Side-chain replacements in a minibinder against a mycobacterial secreted protein

A tryptophan sits in a loop of the target, a secreted protein from Mycobacteriaceae, offering both a broad aromatic face and a hydrogen-bond donor. The site also includes a neighbouring aspartate, a second loop region and strands bearing valines and an arginine.

The target sequence is: MRPARILAAATLMAATGFGGLGTAATAGATTKEEVAVNGTFRVTSIGDWAQTNDQYHGEPTVYQTWTISSSCITFQECHGTVTSDQGWSAPLYMNDGMMWKVRRNVPNWEHCEDGTAFTGEQTYYFYPVDTNGEYKLGSPVMAGKDKTFGPSGACGQNQWLDIAMPLRLDRLA

The 79-residue starting binder is: MSEATRRIRRIIERLQEEYREEGRVVALSPRELEAFLENAGRYEPERAVRALEALFGVPFDPEDREELLRLFREVRAER

The predicted pose of the binder on its target:
Amino acid sequence: MRPARILAAATLMAATGFGGLGTAATAGATTKEEVAVNGTFRVTSIGDWAQTNDQYHGEPTVYQTWTISSSCITFQECHGTVTSDQGWSAPLYMNDGMMWKVRRNVPNWEHCEDGTAFTGEQTYYFYPVDTNGEYKLGSPVMAGKDKTFGPSGACGQNQWLDIAMPLRLDRLA
Amino acid sequence: MSEATRRIRRIIERLQEEYREEGRVVALSPRELEAFLENAGRYEPERAVRALEALFGVPFDPEDREELLRLFREVRAER
Repeated sequence: MRPARILAAATLMAATGFGGLGTAATAGATTKEEVAVNGTFRVTSIGDWAQTNDQYHGEPTVYQTWTISSSCITFQECHGTVTSDQGWSAPLYMNDGMMWKVRRNVPNWEHCEDGTAFTGEQTYYFYPVDTNGEYKLGSPVMAGKDKTFGPSGACGQNQWLDIAMPLRLDRLA
Repeated sequence: MSEATRRIRRIIERLQEEYREEGRVVALSPRELEAFLENAGRYEPERAVRALEALFGVPFDPEDREELLRLFREVRAER
């Protein structure tokens, strides 16, 4: 059973100021605090454009609200945490100067015909984008992928299940 | 590329230009647009339009949505 939940009504938050920096940095360039991703985001995994094992196959679209806290050691290395309104938390990192990643296990991700379930490994990849979909530091919109897979042998099948969805994150006001 | 697909591209590119002029961000790069168009006939039309709206971050005006639906149905029927 896939947790395609109807999200609870979004709570309006009166945000004052974007990109507040509260951490003193000792080394590195003056802009590393600008690289860190922080705030509350609306997260959309676009199931209508999903692929299963690289074949187009529609899935329910998943909506989440994330709270992200991170800090950067350098322009190319940042670490933090994502907390989802679906009740999970996971580490967040960026180690190539651009691509942010969130990895977690999804218990009971998919079910077999006999009713048993297996765990999926989920990875979100994303980076801030401009009006042309190109990398843009500081953009309130990020784009990427939501990809989950299960191990070979699940359900007695010698094949893996891989479901990928386009991903959009919007900073909330 | 079919004529229906070329018309879909034209509508999407017009919408992207309008959004760019308004300073809005669309999560659809030129490469992703090409891949979408190459596979347009593999989508159920309603799903294709919803996916585009999700990438744009807003629903399209009804006139554009209806025209896109008609074109996606045409592309699918050609396959």

All structures and changes in binding here come from computation, not measurement. Each variant makes replacements in the incumbent, the best binder so far, and is compared with it.

For the A48->N variant, we'd expect stronger binding than the starting design's. The alanine, in helix 3, makes no lasting contact, whereas the asparagine's amide hydrogen-bonds to target W49. Binder L52 also settles against W49, and binder Y43 gains hydrogen bonds to the backbone of target W49 and A50, suggesting a better-seated loop. This becomes the incumbent.

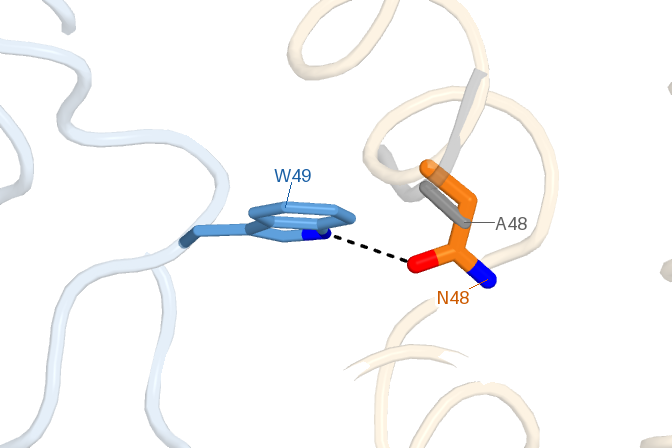
A48->N beside target W49, with the old side chain gray, the new one orange and the target blue. Only one of the repeated predictions is pictured each time, with dashes for its possible hydrogen bonds; only those that persist from model to model count as bonds in the text.

Following F36->V/Y43->M, the binder is predicted to bind about as strongly as before. Valine in helix 2 still touches target W49. The loop methionine keeps contact with target Y56 but loses the tyrosine's hydrogen bonds, which therefore seem dispensable. Neither replacement is kept.

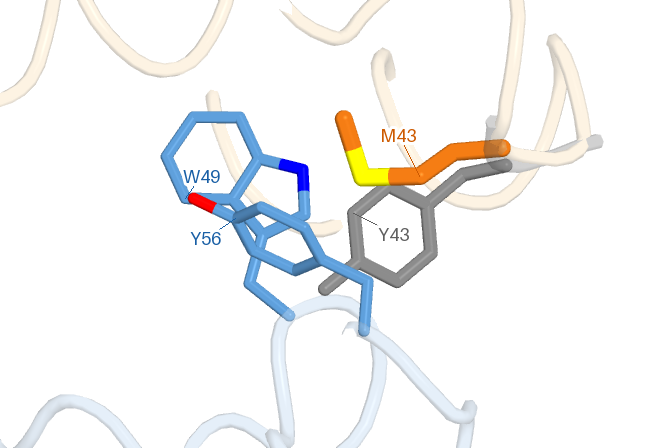
Y43->M near target W49 and Y56, with the old binder laid onto the new pose.

The pair R47->M/L52->K greatly weakens predicted affinity, and no reliable bound arrangement emerges. In the incumbent's helix 3, R47 forms a salt bridge with target D48, and L52 lies against target W49. Putting a charge in that hydrophobic contact may be costly, but the two effects cannot be separated.

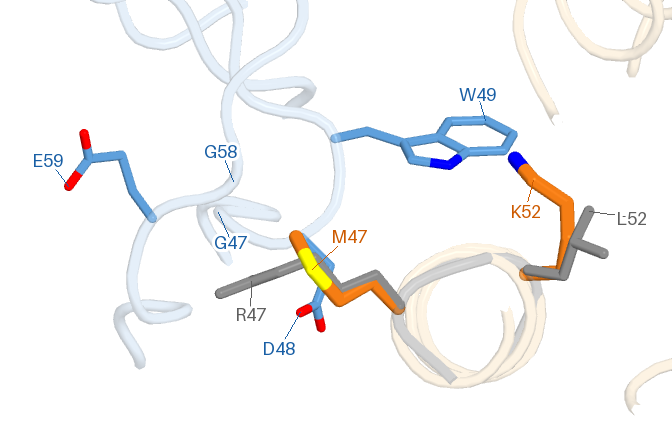
R47->M/L52->K laid onto the earlier design's pose, near target D48, W49, G58 and E59.

For N48->H, we'd expect weaker binding than the incumbent's. The hydrogen bond from this position to target W49 disappears, as do the hydrogen bond from binder N39 and the packing of binder R42, both with target Y56. Histidine can hydrogen-bond, but its ring probably cannot match the smaller amide's geometry. N48 stays.

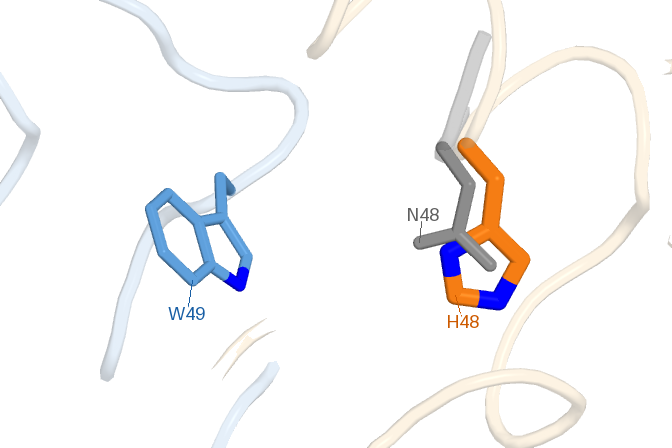
N48->H beside target W49.

Following R20->K, modelled binding is about as strong as before. Both side chains reach from helix 1 to rest on target T131, so a long, flexible, positive residue of either kind appears adequate. The incumbent keeps its arginine.

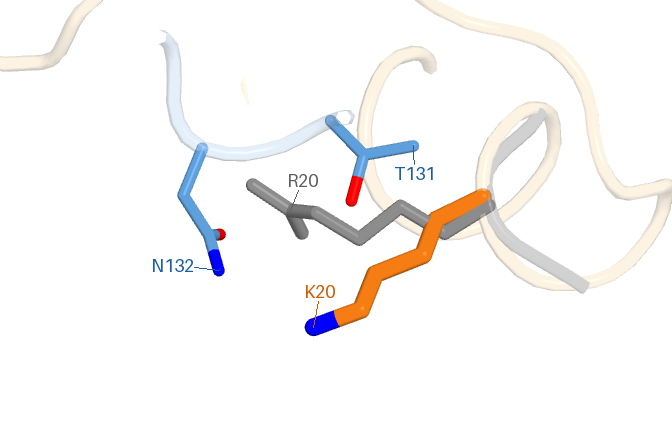
R20->K near target T131 and N132.

The replacement A54->W sharply lowers predicted affinity. Alanine in helix 3 touches target I46, while tryptophan reaches target T44 and Y63 as well. The added contacts do not explain the loss, though the large ring may crowd a place where the helix needs to lie close.

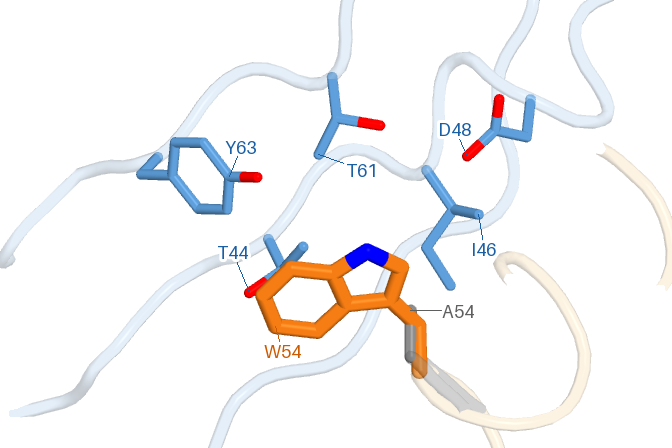
A54->W among target T44, I46 and Y63.

For the F36->L/R47->Y variant, we'd expect far weaker binding than the incumbent's. F36 had rested on target W49, and R47 had contacted target D48, G58 and the E59 backbone. The variant cannot be placed on the target with confidence, so its contacts are unknown, and either replacement could be responsible.

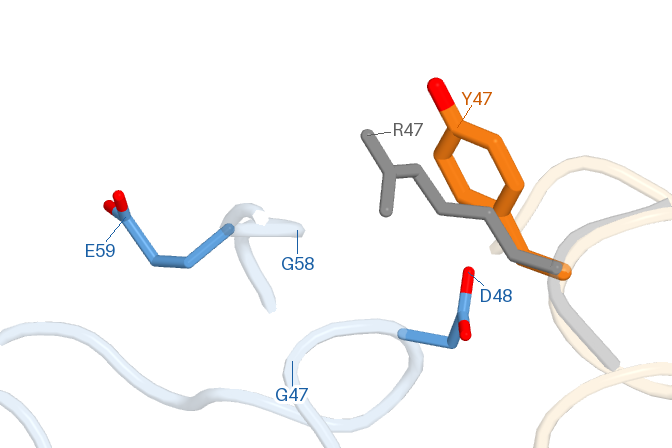
R47->Y near target D48, G58 and E59.

Following V25->P, the binder is predicted to bind more strongly. This loop residue gives up contact with target V129 and T131 but still touches D130 and V141, and keeps its backbone hydrogen bond to target R168. Binder V26 gains backbone-to-backbone hydrogen bonds with target D130 and G133, and binder A27 now meets target A143. Proline restricts backbone rotation, which plausibly holds the loop in a shape suited to this pairing. The new incumbent carries P25 and N48.

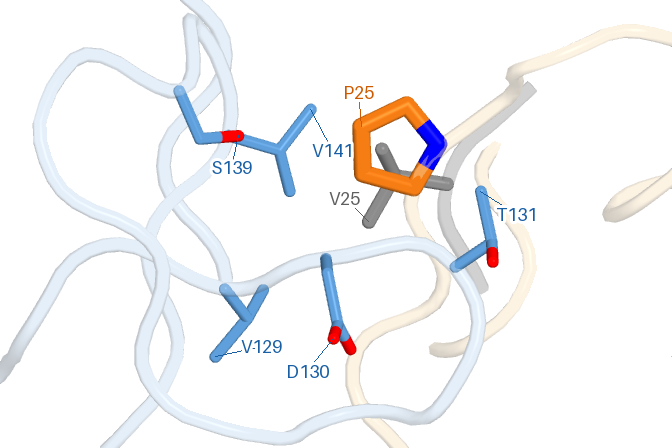
V25->P near target V129, D130, T131 and V141.

The replacement R50->F greatly weakens computed affinity. Arginine in helix 3 lies against target D48 and forms a salt bridge with it, while the variant yields no dependable complex. A nonpolar ring is probably a poor partner for that carboxylate.

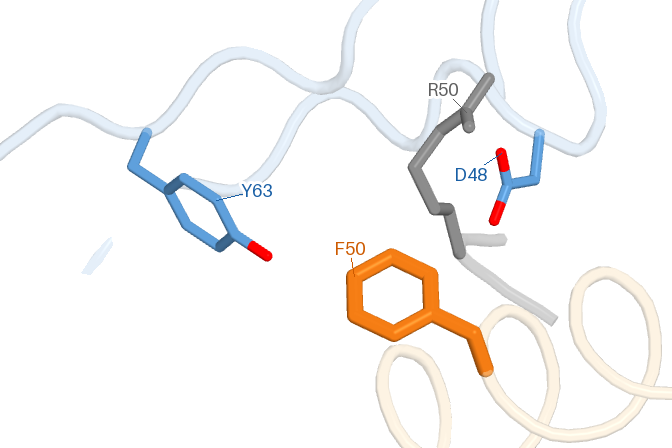
R50->F near target D48 and Y63.

For G23->P, we'd expect binding to fall far below the incumbent's. The loop glycine only grazes target T131, and proline only grazes target P140. However, binder V26 loses its backbone hydrogen bonds and binder A27 leaves target R168. The loop may need a conformation here that glycine allows and proline forbids.

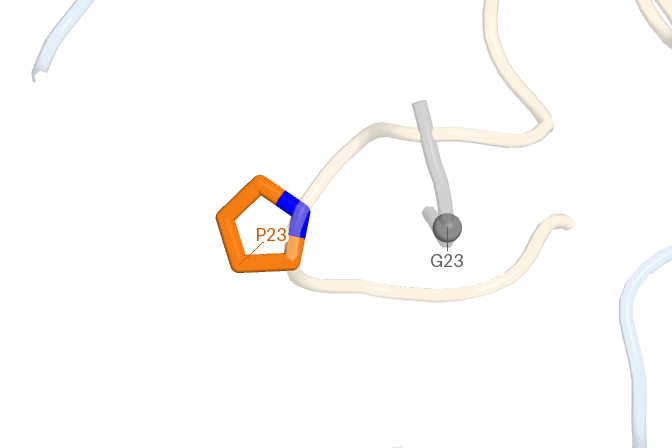
G23->P, with the old binder laid onto the new pose.

Following G57->L, predicted binding is much weaker. The glycine, just after helix 3, brushes target R168. Leucine instead contacts target D170, while binder V26 loses its backbone pairing and binder A27 parts from target A143. The extra bulk seems to disturb a loop far away in the binder's sequence.

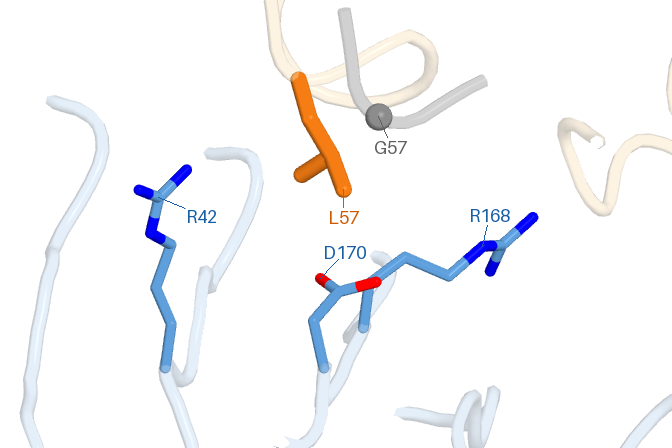
G57->L near target R42, R168 and D170.

The replacement R47->N leaves predicted affinity roughly as it is. Asparagine still touches target D48, but the salt bridge, the contact with target G58 and the hydrogen bond to target E59 are gone. Losing this charge is thus unlikely to explain by itself the two earlier pairs that replaced R47. The incumbent is unchanged.

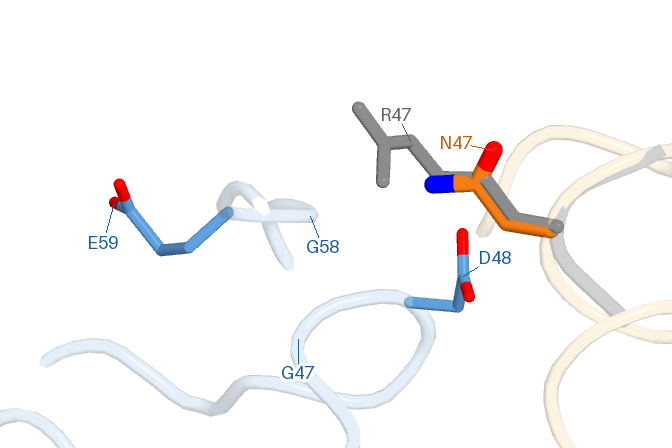
R47->N near target D48, G58 and E59.

For the V26->P/S29->P variant, we'd expect much weaker binding than the incumbent's. Within the binder loop, P26 touches target T131 but loses the backbone pairing with D130 and G133, while P29 adds target N132 to the serine's contact with G133. Binder F56 also loses a backbone hydrogen bond to target R168. Proline has no backbone NH to donate, making position 26 the likelier cause, although neither replacement is tested alone.

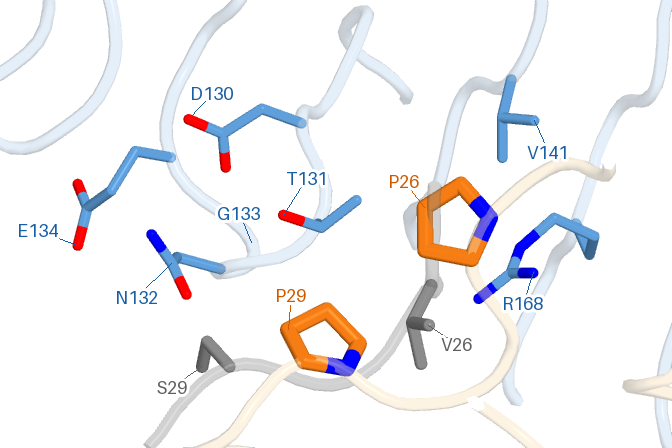
V26->P/S29->P along target D130, T131, N132 and G133.

Following R42->W, the binder is expected to bind about as well as before. Arginine and tryptophan both lean on target Y56 from this loop position, perhaps because each has a flat group to lay against a ring. The replacement is not carried forward.

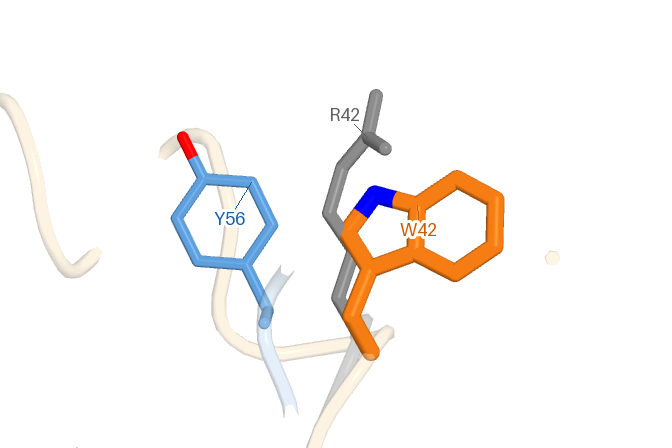
Binder R42->W beside target Y56.

The pair Y43->P/P62->Q improves predicted affinity. The loop proline keeps the packing against target W49 and Y56 without the tyrosine's hydrogen bonds, and binder N39 loses touch with Y56. Position 62, in helix 4, has no persistent target contact before or after. The contacts do not explain the gain; a stiffer loop or a more regular helix could each contribute. Both replacements enter the incumbent.

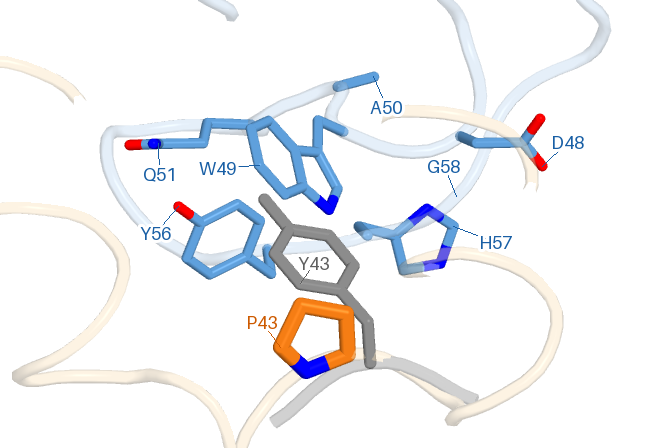
Y43->P near target W49, A50 and Y56.

For A27->W/F36->V, we'd expect far weaker binding than the incumbent's. Tryptophan adds target V141 to the alanine's contacts with A143 and R168, and V36 still meets target W49. Yet binder P25 and V26 lose their respective packing and hydrogen bond with target D130, and binder R20 leaves target T131. Since F36->V was tolerated in an earlier pair, the likelier cause is tryptophan prying the loop away.

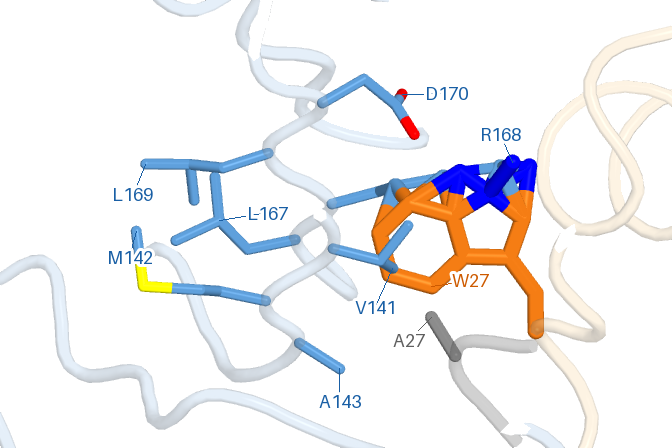
A27->W near target V141, A143 and R168.

The best design overall carries V25->P/Y43->P/A48->N/P62->Q and is predicted to bind far more strongly than the start.

Its sequence is: MSEATRRIRRIIERLQEEYREEGRPVALSPRELEAFLENAGRPEPERNVRALEALFGVPFDQEDREELLRLFREVRAER

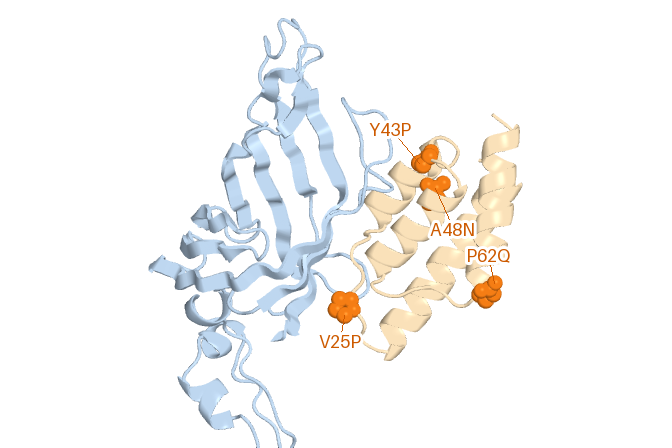
The final complex, with the target pale blue, the binder pale orange and side chains that differ from the start as orange spheres.

The predictions favor a binder that holds two patches. Around target W49, they favor asparagine at binder position 48 for a hydrogen bond, amid nonpolar packing from binder F36, P43, A51, L52 and L55. Nearby, they prefer arginine at 50 against target D48 and a small residue at 54 against target I46. At the second patch, they favor proline at 25, a free backbone NH at 26 for pairing with the target's D130 to G133 loop, and a small side chain at 27, while the backbones of binder P25, L55 and F56 engage target R168.

Binder positions 20, 42 and 47 accept lysine, tryptophan and asparagine respectively with little predicted change. The replacements to avoid are bulky residues at 54, 57 and probably 27, phenylalanine at 50, histidine at 48, and proline at 23 and probably 26. On this target, preserving the loop's backbone pairing appears to matter more than adding side-chain contacts.